# Varying a minibinder against a fungal enoyl-CoA hydratase 2

The target is enoyl-CoA hydratase 2 from Basidiomycota, and the sequence used here may be a single domain of it. The binding site is a mostly helical surface, where a patch of hydrophobic side chains lies among polar and positively charged ones.

Target sequence: MSDFKSTAIFKQIQEGLAGFPENERKNLQKKTNAVFEFHVKNAGGKELVQTIDLKKDATVYEGPAKGKADCIINLGDDTFADLADGKLNGQKAFMSGKLKVKGNIMLATKLDAVLKAQKSKA

The starting design, a 90-residue minibinder: SEERERREHDEVVFRFLKKNLRKFRRAVRRSPLRRNPEVRRALRQARKDMRYVKRMKREGKFDLQNPEVLRIADRLLSSLAVILDHLLDQ

A model of the two together, with the target as the first chain:
């Protein structure tokens, strides 16, 4: 229904975070301790902006970070879907230039853990 | 252009690896992690790989489209990630 594969994936991440046992959710927050702002572009040139906050809360919301983003990640919709499916490693995607990171670049190494939350780990 | 953007990306990656290895070495030396076997191994590997990466840069051969360069730079980043995970567990 959406112009973006990413829309459903962000919703699944939100649901996954809510379904984590408290200790697992807190461990993910500890290991990342960051606000990730995503700018996803589709083939038509449209942009989706969504934020995953793993610093204060374990939440996903529409739009740019309400406070300071620790990193801003720009990527294509297909690349985002490949990362979420595990077909593409976040670190390698950064190294190969399939995604761009502004701010704390080390957070590229944490993307796989963040995106895995979309699946029923709870 | 796409080629210019790719070369600029390679430069960003090089500076990032160098800066963070330096930062992480200092942080490890100031903590009990300097005696941690996994951290010591990761740091040794990162330093070895950084020497290779620096040599390629000096020779004008640091190019992430080259599979050998990419493999070693990627391994360097993986070593840094191991060290960071330990630093965050402090």
């Amino acid at each position: 229904m959406s112009d973006f594969k990413s829309t459903a994936i962000f919703k699944q991440i939100q649901e996954g975070l809510a379904g984590f046992p408290e200790n697992e959710r807190k461990n993910l927050q500890k290991k990342t301790n960051a606000v990730f702002e995503f700018h996803v572009k589709n083939a038509g040139g449209k942009e989706l902006v969504q934020t995953i906050d793993l610093k204060k809360d374990a939440t996903v919301y529409e739009g740019p970070a309400k406070g300071k983003a620790d990193c801003i990640i720009n990527l294509g919709d297909d690349t985002f879907a490949d990362l979420a499916d595990g077909k593409l490693n976040g670190q390698k995607a950064f190294m190969s230039g399939k995604l761009k990171v502004k701010g704390n670049i080390m957070l590229a190494t944490k993307l796989d853990a963040v995106l895995k939350a979309q699946k029923s780990k709870a | 252009s796409e080629e210019r953007e790719r070369r600029e990306h390679d430069e960003v990656v090089f500076r990032f690896l160098k800066k963070n290895l330096r930062k992480f070495r200092r942080a490890v030396r100031r903590s009990p992690l300097r005696r941690n076997p996994e951290v010591r191994r990761a740091l040794r590997q990162a330093r070895k790989d950084m020497r290779y990466v620096k040599r390629m840069k000096r020779e004008g051969k640091f190019d992430l489209q080259n599979p050998e360069v990419l493999r070693i730079a990627d391994r360097l980043l993986s070593s840094l990630a191991v060290i960071l995970d330990h630093l965050l567990d402090q």

Helices 1 and 3 of the binder lie against the target's F94, M95, I105 and M106, while helix 3 also makes polar contacts with the target's Q91, K110 and K31. All the structures and changes in binding here are computed, not measured. Each variant edits the binder, building on the running best, which at first is the starting design.

1. H9→W is predicted to bind more weakly than the running best. On helix 1, the histidine hydrogen-bonds to the backbone of the target's F94 and M95 and rests against F94 and G97. Tryptophan keeps all of this and also reaches the target's K100, while the binder's L77 gains contact with F94. The contacts don't explain the loss, though the larger ring may fit less comfortably so close to the target's backbone.

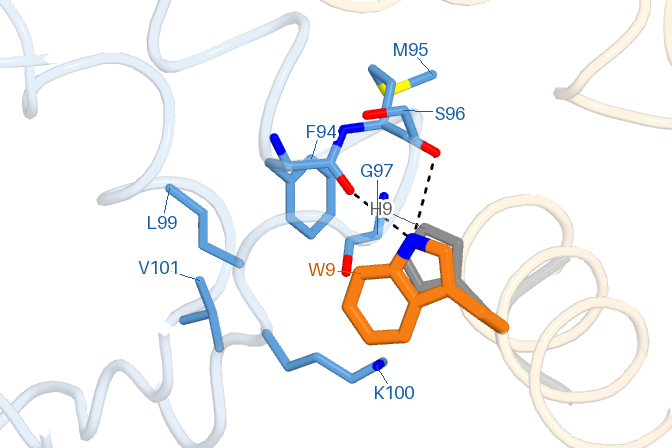
H9→W near the target's F94, M95, G97 and K100, with the old side chain in gray, the new one in orange and target residues in blue. The close-ups each come from a single predicted structure, whose polar contacts are dashed; the text counts only contacts that most of the models share.

2. In the predictions, L64→Y appears to compromise binding. This loop leucine only grazes the target's M95, whereas tyrosine settles against it, and the binder's H9 adds a hydrogen bond to the backbone of the target's G97. The extra contact brings no benefit, perhaps because the loop accommodates a bulky ring poorly.

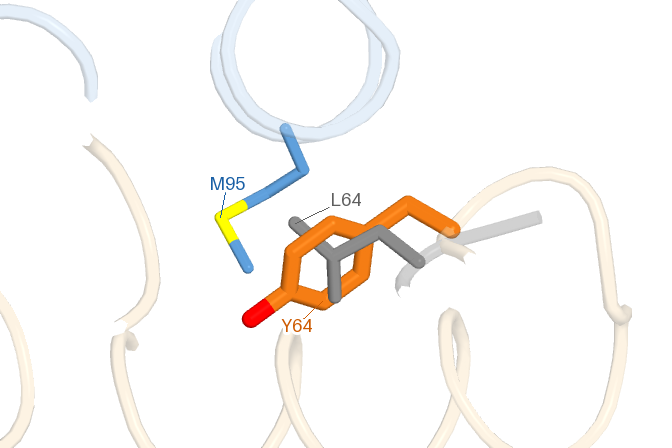
L64→Y beside the target's M95.

3. With D89→E, binding is expected to stay level with the running best. Either acid, at the end of helix 3, forms a salt bridge with the target's K31. Glutamate is one carbon longer, a difference that a flexible lysine partner can probably absorb. The running best keeps D89.

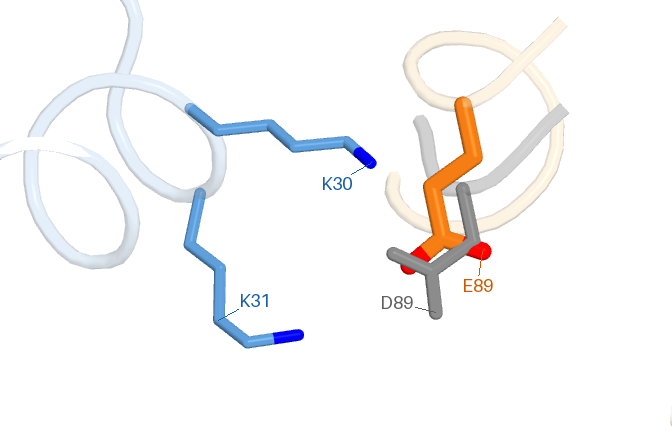
D89→E with the target's K30 and K31.

4. N20→G with A73→Y gives far weaker predicted binding than the running best. On helix 1, glycine gives up the asparagine's light touch on the target's M106. On helix 3, tyrosine presses against the target's M95, which alanine hardly reaches. Glycine tends to loosen helices and tyrosine may crowd the interface, but this variant cannot separate the two effects.

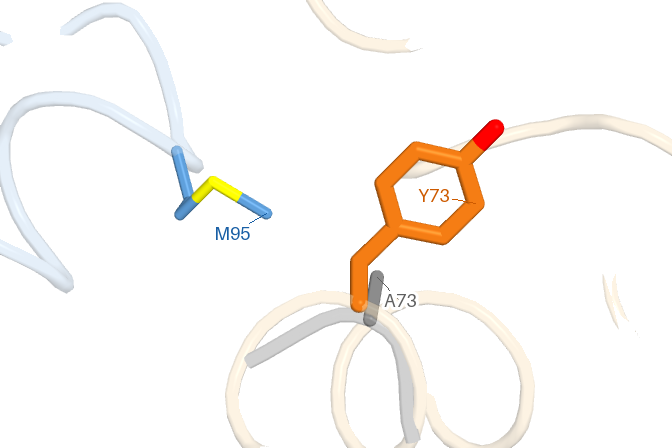
A73→Y beside the target's M95.

5. As modelled, L64→W together with D89→E appears to weaken binding. Tryptophan makes fuller contact with the target's M95, glutamate keeps the salt bridge to its K31, and the binder's N20 moves against the target's M106. Since D89→E is neutral alone, the tryptophan is the likelier cause, echoing the tyrosine at the same loop position.

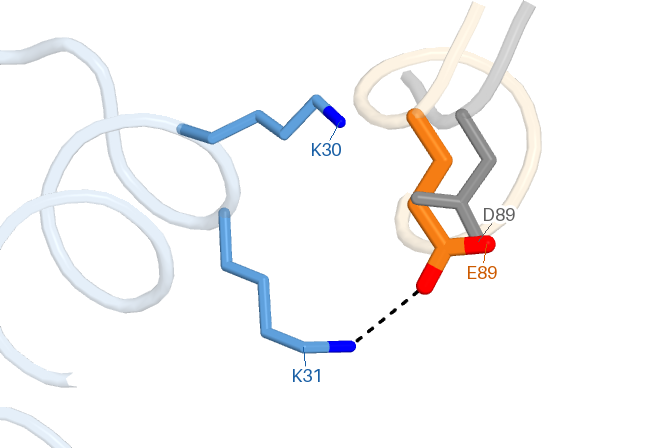
D89→E near the target's K30 and K31.

6. Once F24→R and L77→N are made, binding is expected to fall far below the running best. F24, on helix 1, lies against the target's M106, which arginine only skims. L77, on helix 3, spans the target's Q91, M95, M106 and T109. Asparagine hydrogen-bonds to Q91 and still meets M95 but lets go of M106 and T109, and the binder's A81 loses T109 too. Stripping hydrophobic cover from M106 is a plausible cause, and either edit could contribute.

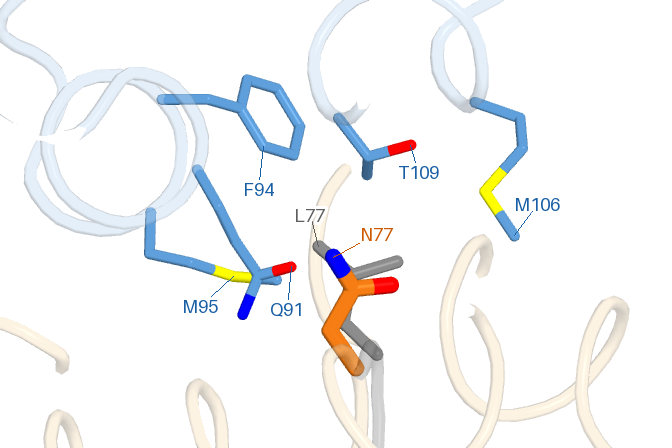
L77→N among the target's Q91, F94, M95, M106 and T109.

7. Against the running best, S78→L is computed to be weaker. This helix 3 serine hydrogen-bonds to the target's Q91, while leucine has no hydroxyl to offer and merely brushes it. The binder's F24 also slips off the target's M106. The result suggests that a small polar partner suits this side of Q91.

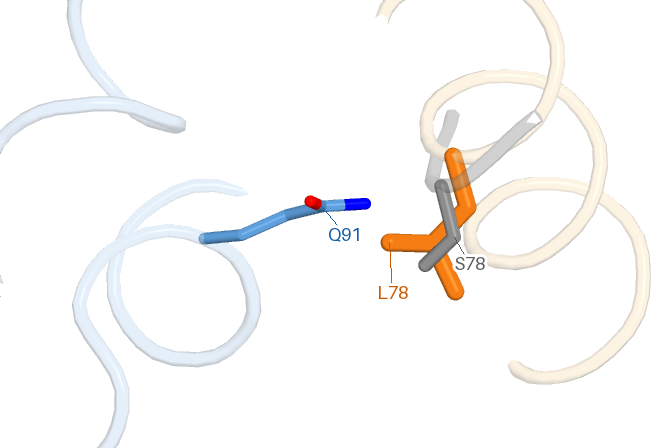
S78→L next to the target's Q91.

8. L77→H appears to reduce predicted binding. Histidine keeps the leucine's contacts and adds the target's F94, which the binder's F16 now meets as well. With no contact lost, the explanation may be chemical: burying a polar ring costs its interactions with water, and this one gains no hydrogen bond to the target in return.

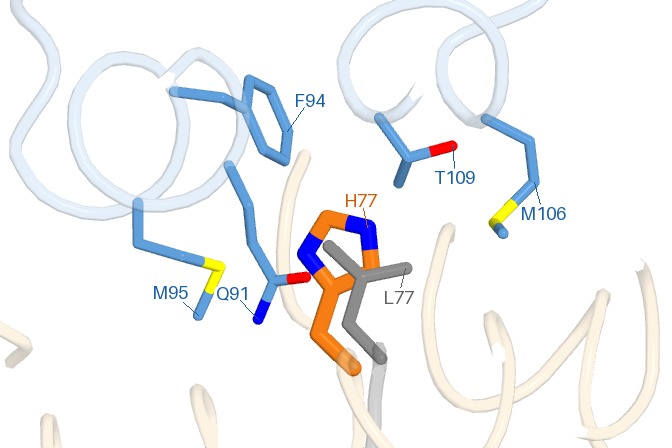
L77→H with the target's Q91, F94, M95, M106 and T109.

9. With A73→L and L77→K, binding is expected to drop sharply relative to the running best. The binder can no longer be placed reliably on the target, so there are no new contacts to read. A charge where L77 meets the target's M95 and M106 is probably costly, although the added bulk one helical turn away at position 73 may also matter.

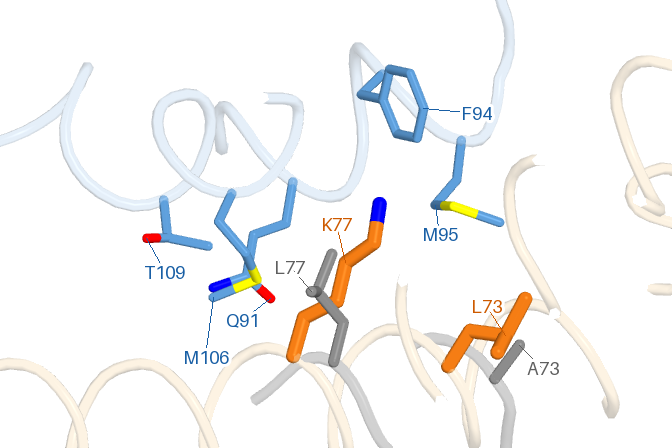
L77→K and A73→L, shown with the target's Q91, F94, M95, M106 and T109.

10. N20→P with L70→R is predicted to be about equivalent to the running best. Proline has no lasting contact with the target, and position 70, on helix 3, shifts from the target's M95 to its S96. The binder's L77 picks up the target's F94, while the binder's F24 loses M106. These changes may offset each other, though proline usually disrupts a helix and the contacts don't say why it is tolerated. Neither edit is kept.

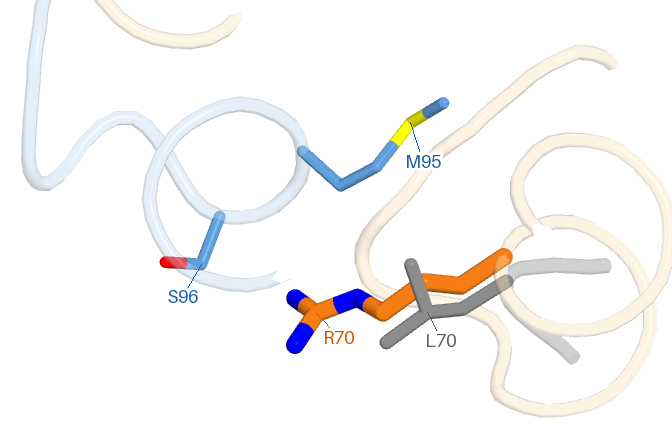
L70→R near the target's M95 and S96.

11. In the predictions, D74→W with A81→S appears to compromise binding. Both sit on helix 3. Tryptophan spreads over the target's Q91, F94, M95, A108 and T109 but forfeits the aspartate's hydrogen bonds to Q91, and serine touches T109 more faintly than alanine does. Elsewhere on the binder, L64 gains contact with M95, H9 loses its hydrogen bond to that residue's backbone, and S78 loses its bond to Q91. Broader packing seems not to repay the lost polar contacts, though neither edit is tested alone.

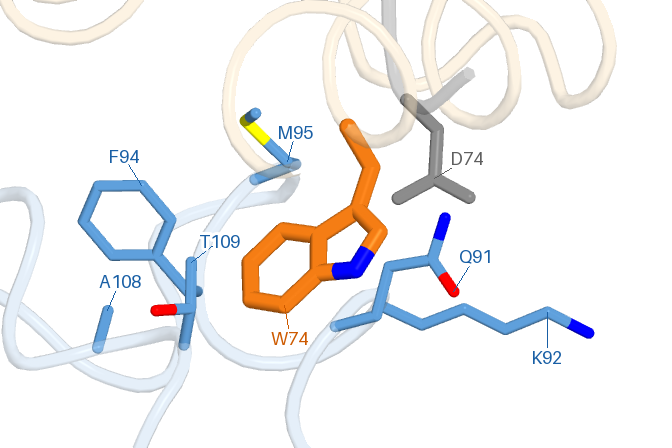
D74→W among the target's Q91, K92, F94, M95, A108 and T109.

12. With L70→F, binding is expected to increase relative to the running best. Leucine rests only on the target's M95, whereas phenylalanine extends across K92, M95 and S96. The binder's F16 also gains contact with the target's F94. A broad, flat ring probably covers this stretch of target helix better, without displacing the polar contacts nearby. This variant becomes the running best.

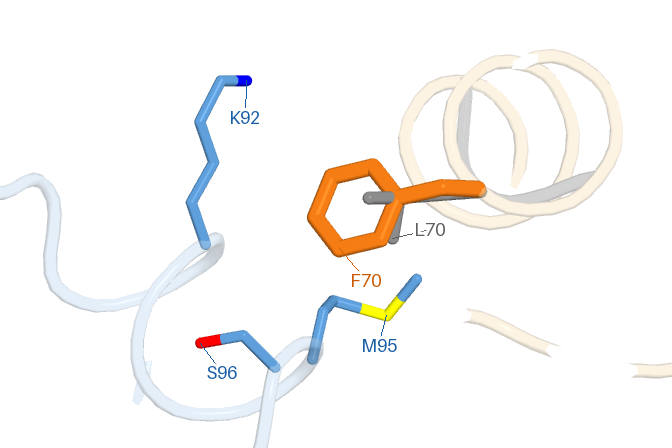
L70→F with the target's K92, M95 and S96.

13. A73→F is predicted to be weaker than the running best, which now carries F70. Despite its size, the new ring only grazes the target's M95, as alanine does. On the binder, D74 gains contact with M95 and D89 gains a backbone hydrogen bond with the target's K30, but F16 comes away from F94. The bulk may be nudging its neighbours without finding a useful surface of its own.

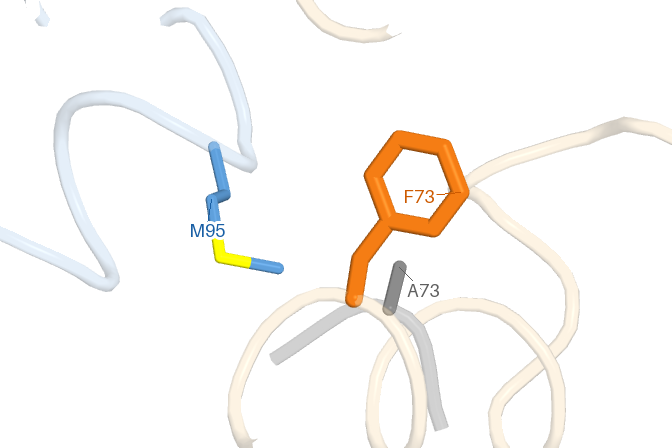
A73→F beside the target's M95.

14. As modelled, L77→M appears to be neutral. Methionine keeps the target's Q91, M95 and T109 and trades M106 for F94. It is hydrophobic and close to leucine in size, which may be why it is tolerated where histidine is not. The edit is not carried forward.

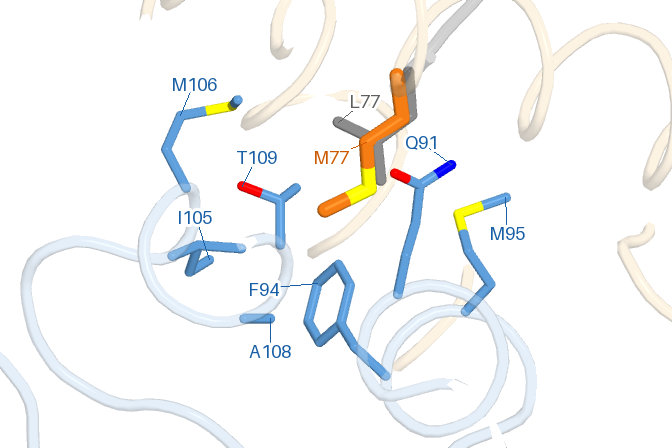
L77→M among the target's Q91, F94, M95, M106 and T109.

15. Once D74→A is made, binding is expected to decrease. In the running best, the aspartate hydrogen-bonds to the target's Q91 through both backbone and side chain, and it also forms a salt bridge with K92. Alanine retains only faint contact with Q91 and M95, so the missing polar interactions are the likely cost.

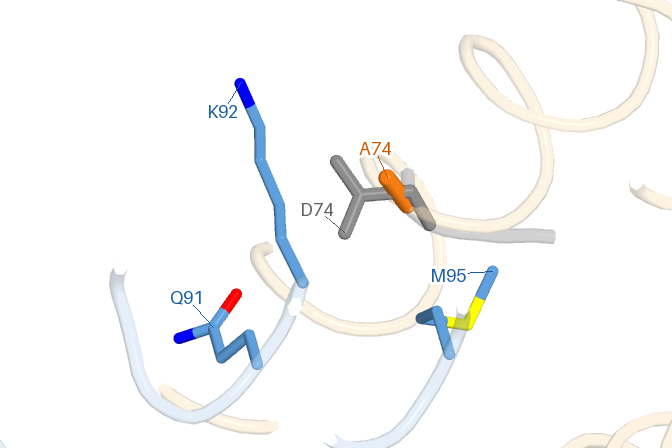
D74→A near the target's Q91, K92 and M95.

16. Compared with the running best, D74→Y gives weaker computed binding. Tyrosine lies against the target's Q91, K92 and M95 and hydrogen-bonds to its N89, but the aspartate's bonds to Q91 and salt bridge to K92 are gone. With both smaller and larger replacements faring worse, this position seems to depend on charge and hydrogen-bond geometry more than on bulk.

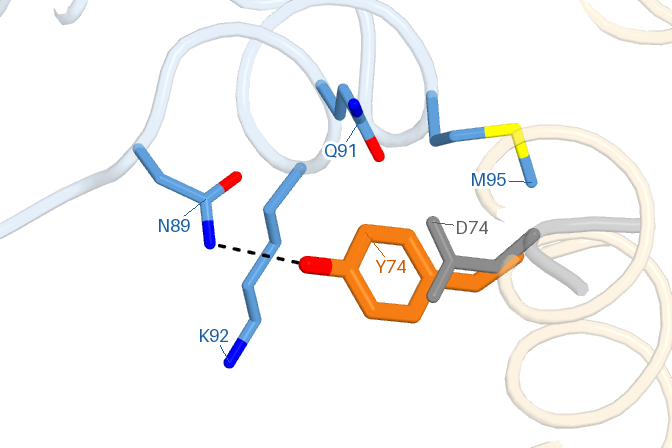
D74→Y with the target's N89, Q91, K92 and M95.

17. In the predictions, L77→F with L84→E appears to boost binding. Phenylalanine keeps the leucine's hold on the target's Q91, M95, M106 and T109 and extends to F94 and I105, although the binder's F16 loses F94. Further along helix 3, glutamate lies against the target's M106 just as L84 does. Fuller hydrophobic packing at position 77 is a plausible explanation, but neither edit is isolated, so the gain belongs to the pair. Both are carried forward.

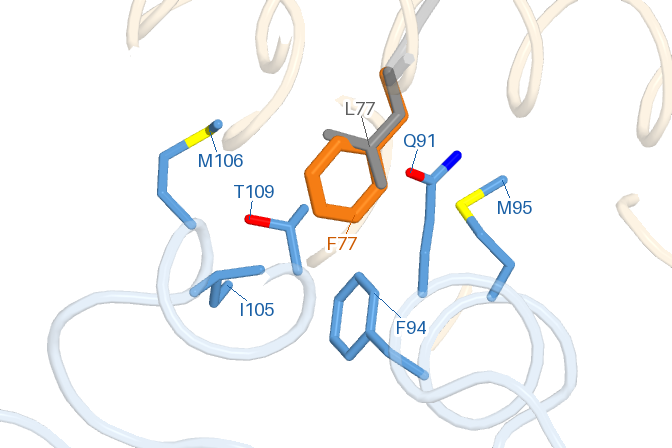
L77→F among the target's Q91, F94, M95, I105, M106 and T109.

The best design overall combines L70→F, L77→F and L84→E. It ranks far above the starting design in predicted binding, and its interface is modelled with confidence.

Final sequence: SEERERREHDEVVFRFLKKNLRKFRRAVRRSPLRRNPEVRRALRQARKDMRYVKRMKREGKFDLQNPEVFRIADRLFSSLAVIEDHLLDQ

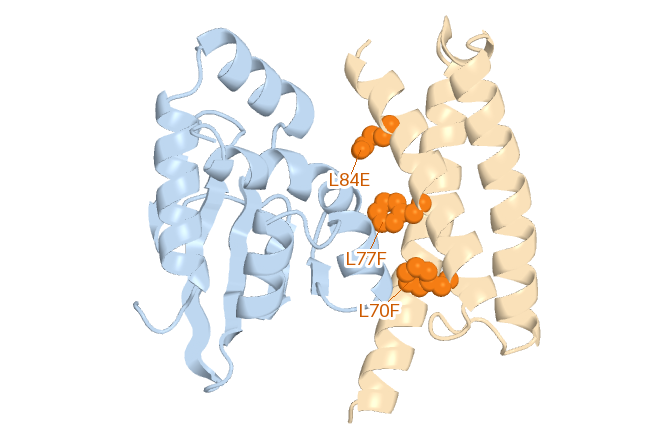
The whole final complex, with the target in pale blue, the binder in pale orange and the side chains that differ from the start as orange spheres.

For this target, the predictions favor hydrophobic cover over its F94, M95, I105 and M106. Binder position 77 sits at the centre and suits a nonpolar side chain: leucine and methionine are about equal, and phenylalanine, paired with E84, ranks highest. Position 70 favors phenylalanine against the target's M95 and S96. The binder's V13, F16, F24 and L80 complete the cover, with E84 also against M106 and A81 against the target's T109.

Around that core, the predictions favor compact polar side chains on the binder: histidine at 9 for the backbone of the target's F94 and M95, aspartate at 74 for its Q91 and K92, and serine at 78 for Q91. The binder's D85 pairs with the target's K110, though no variant tests it. The changes to avoid, by these predictions, are polar or charged residues at 77, large rings at 9 or 64, added bulk at 73, and replacements at 74 or 78 that give up the hydrogen bonds to the target's Q91, even when they touch more of the target.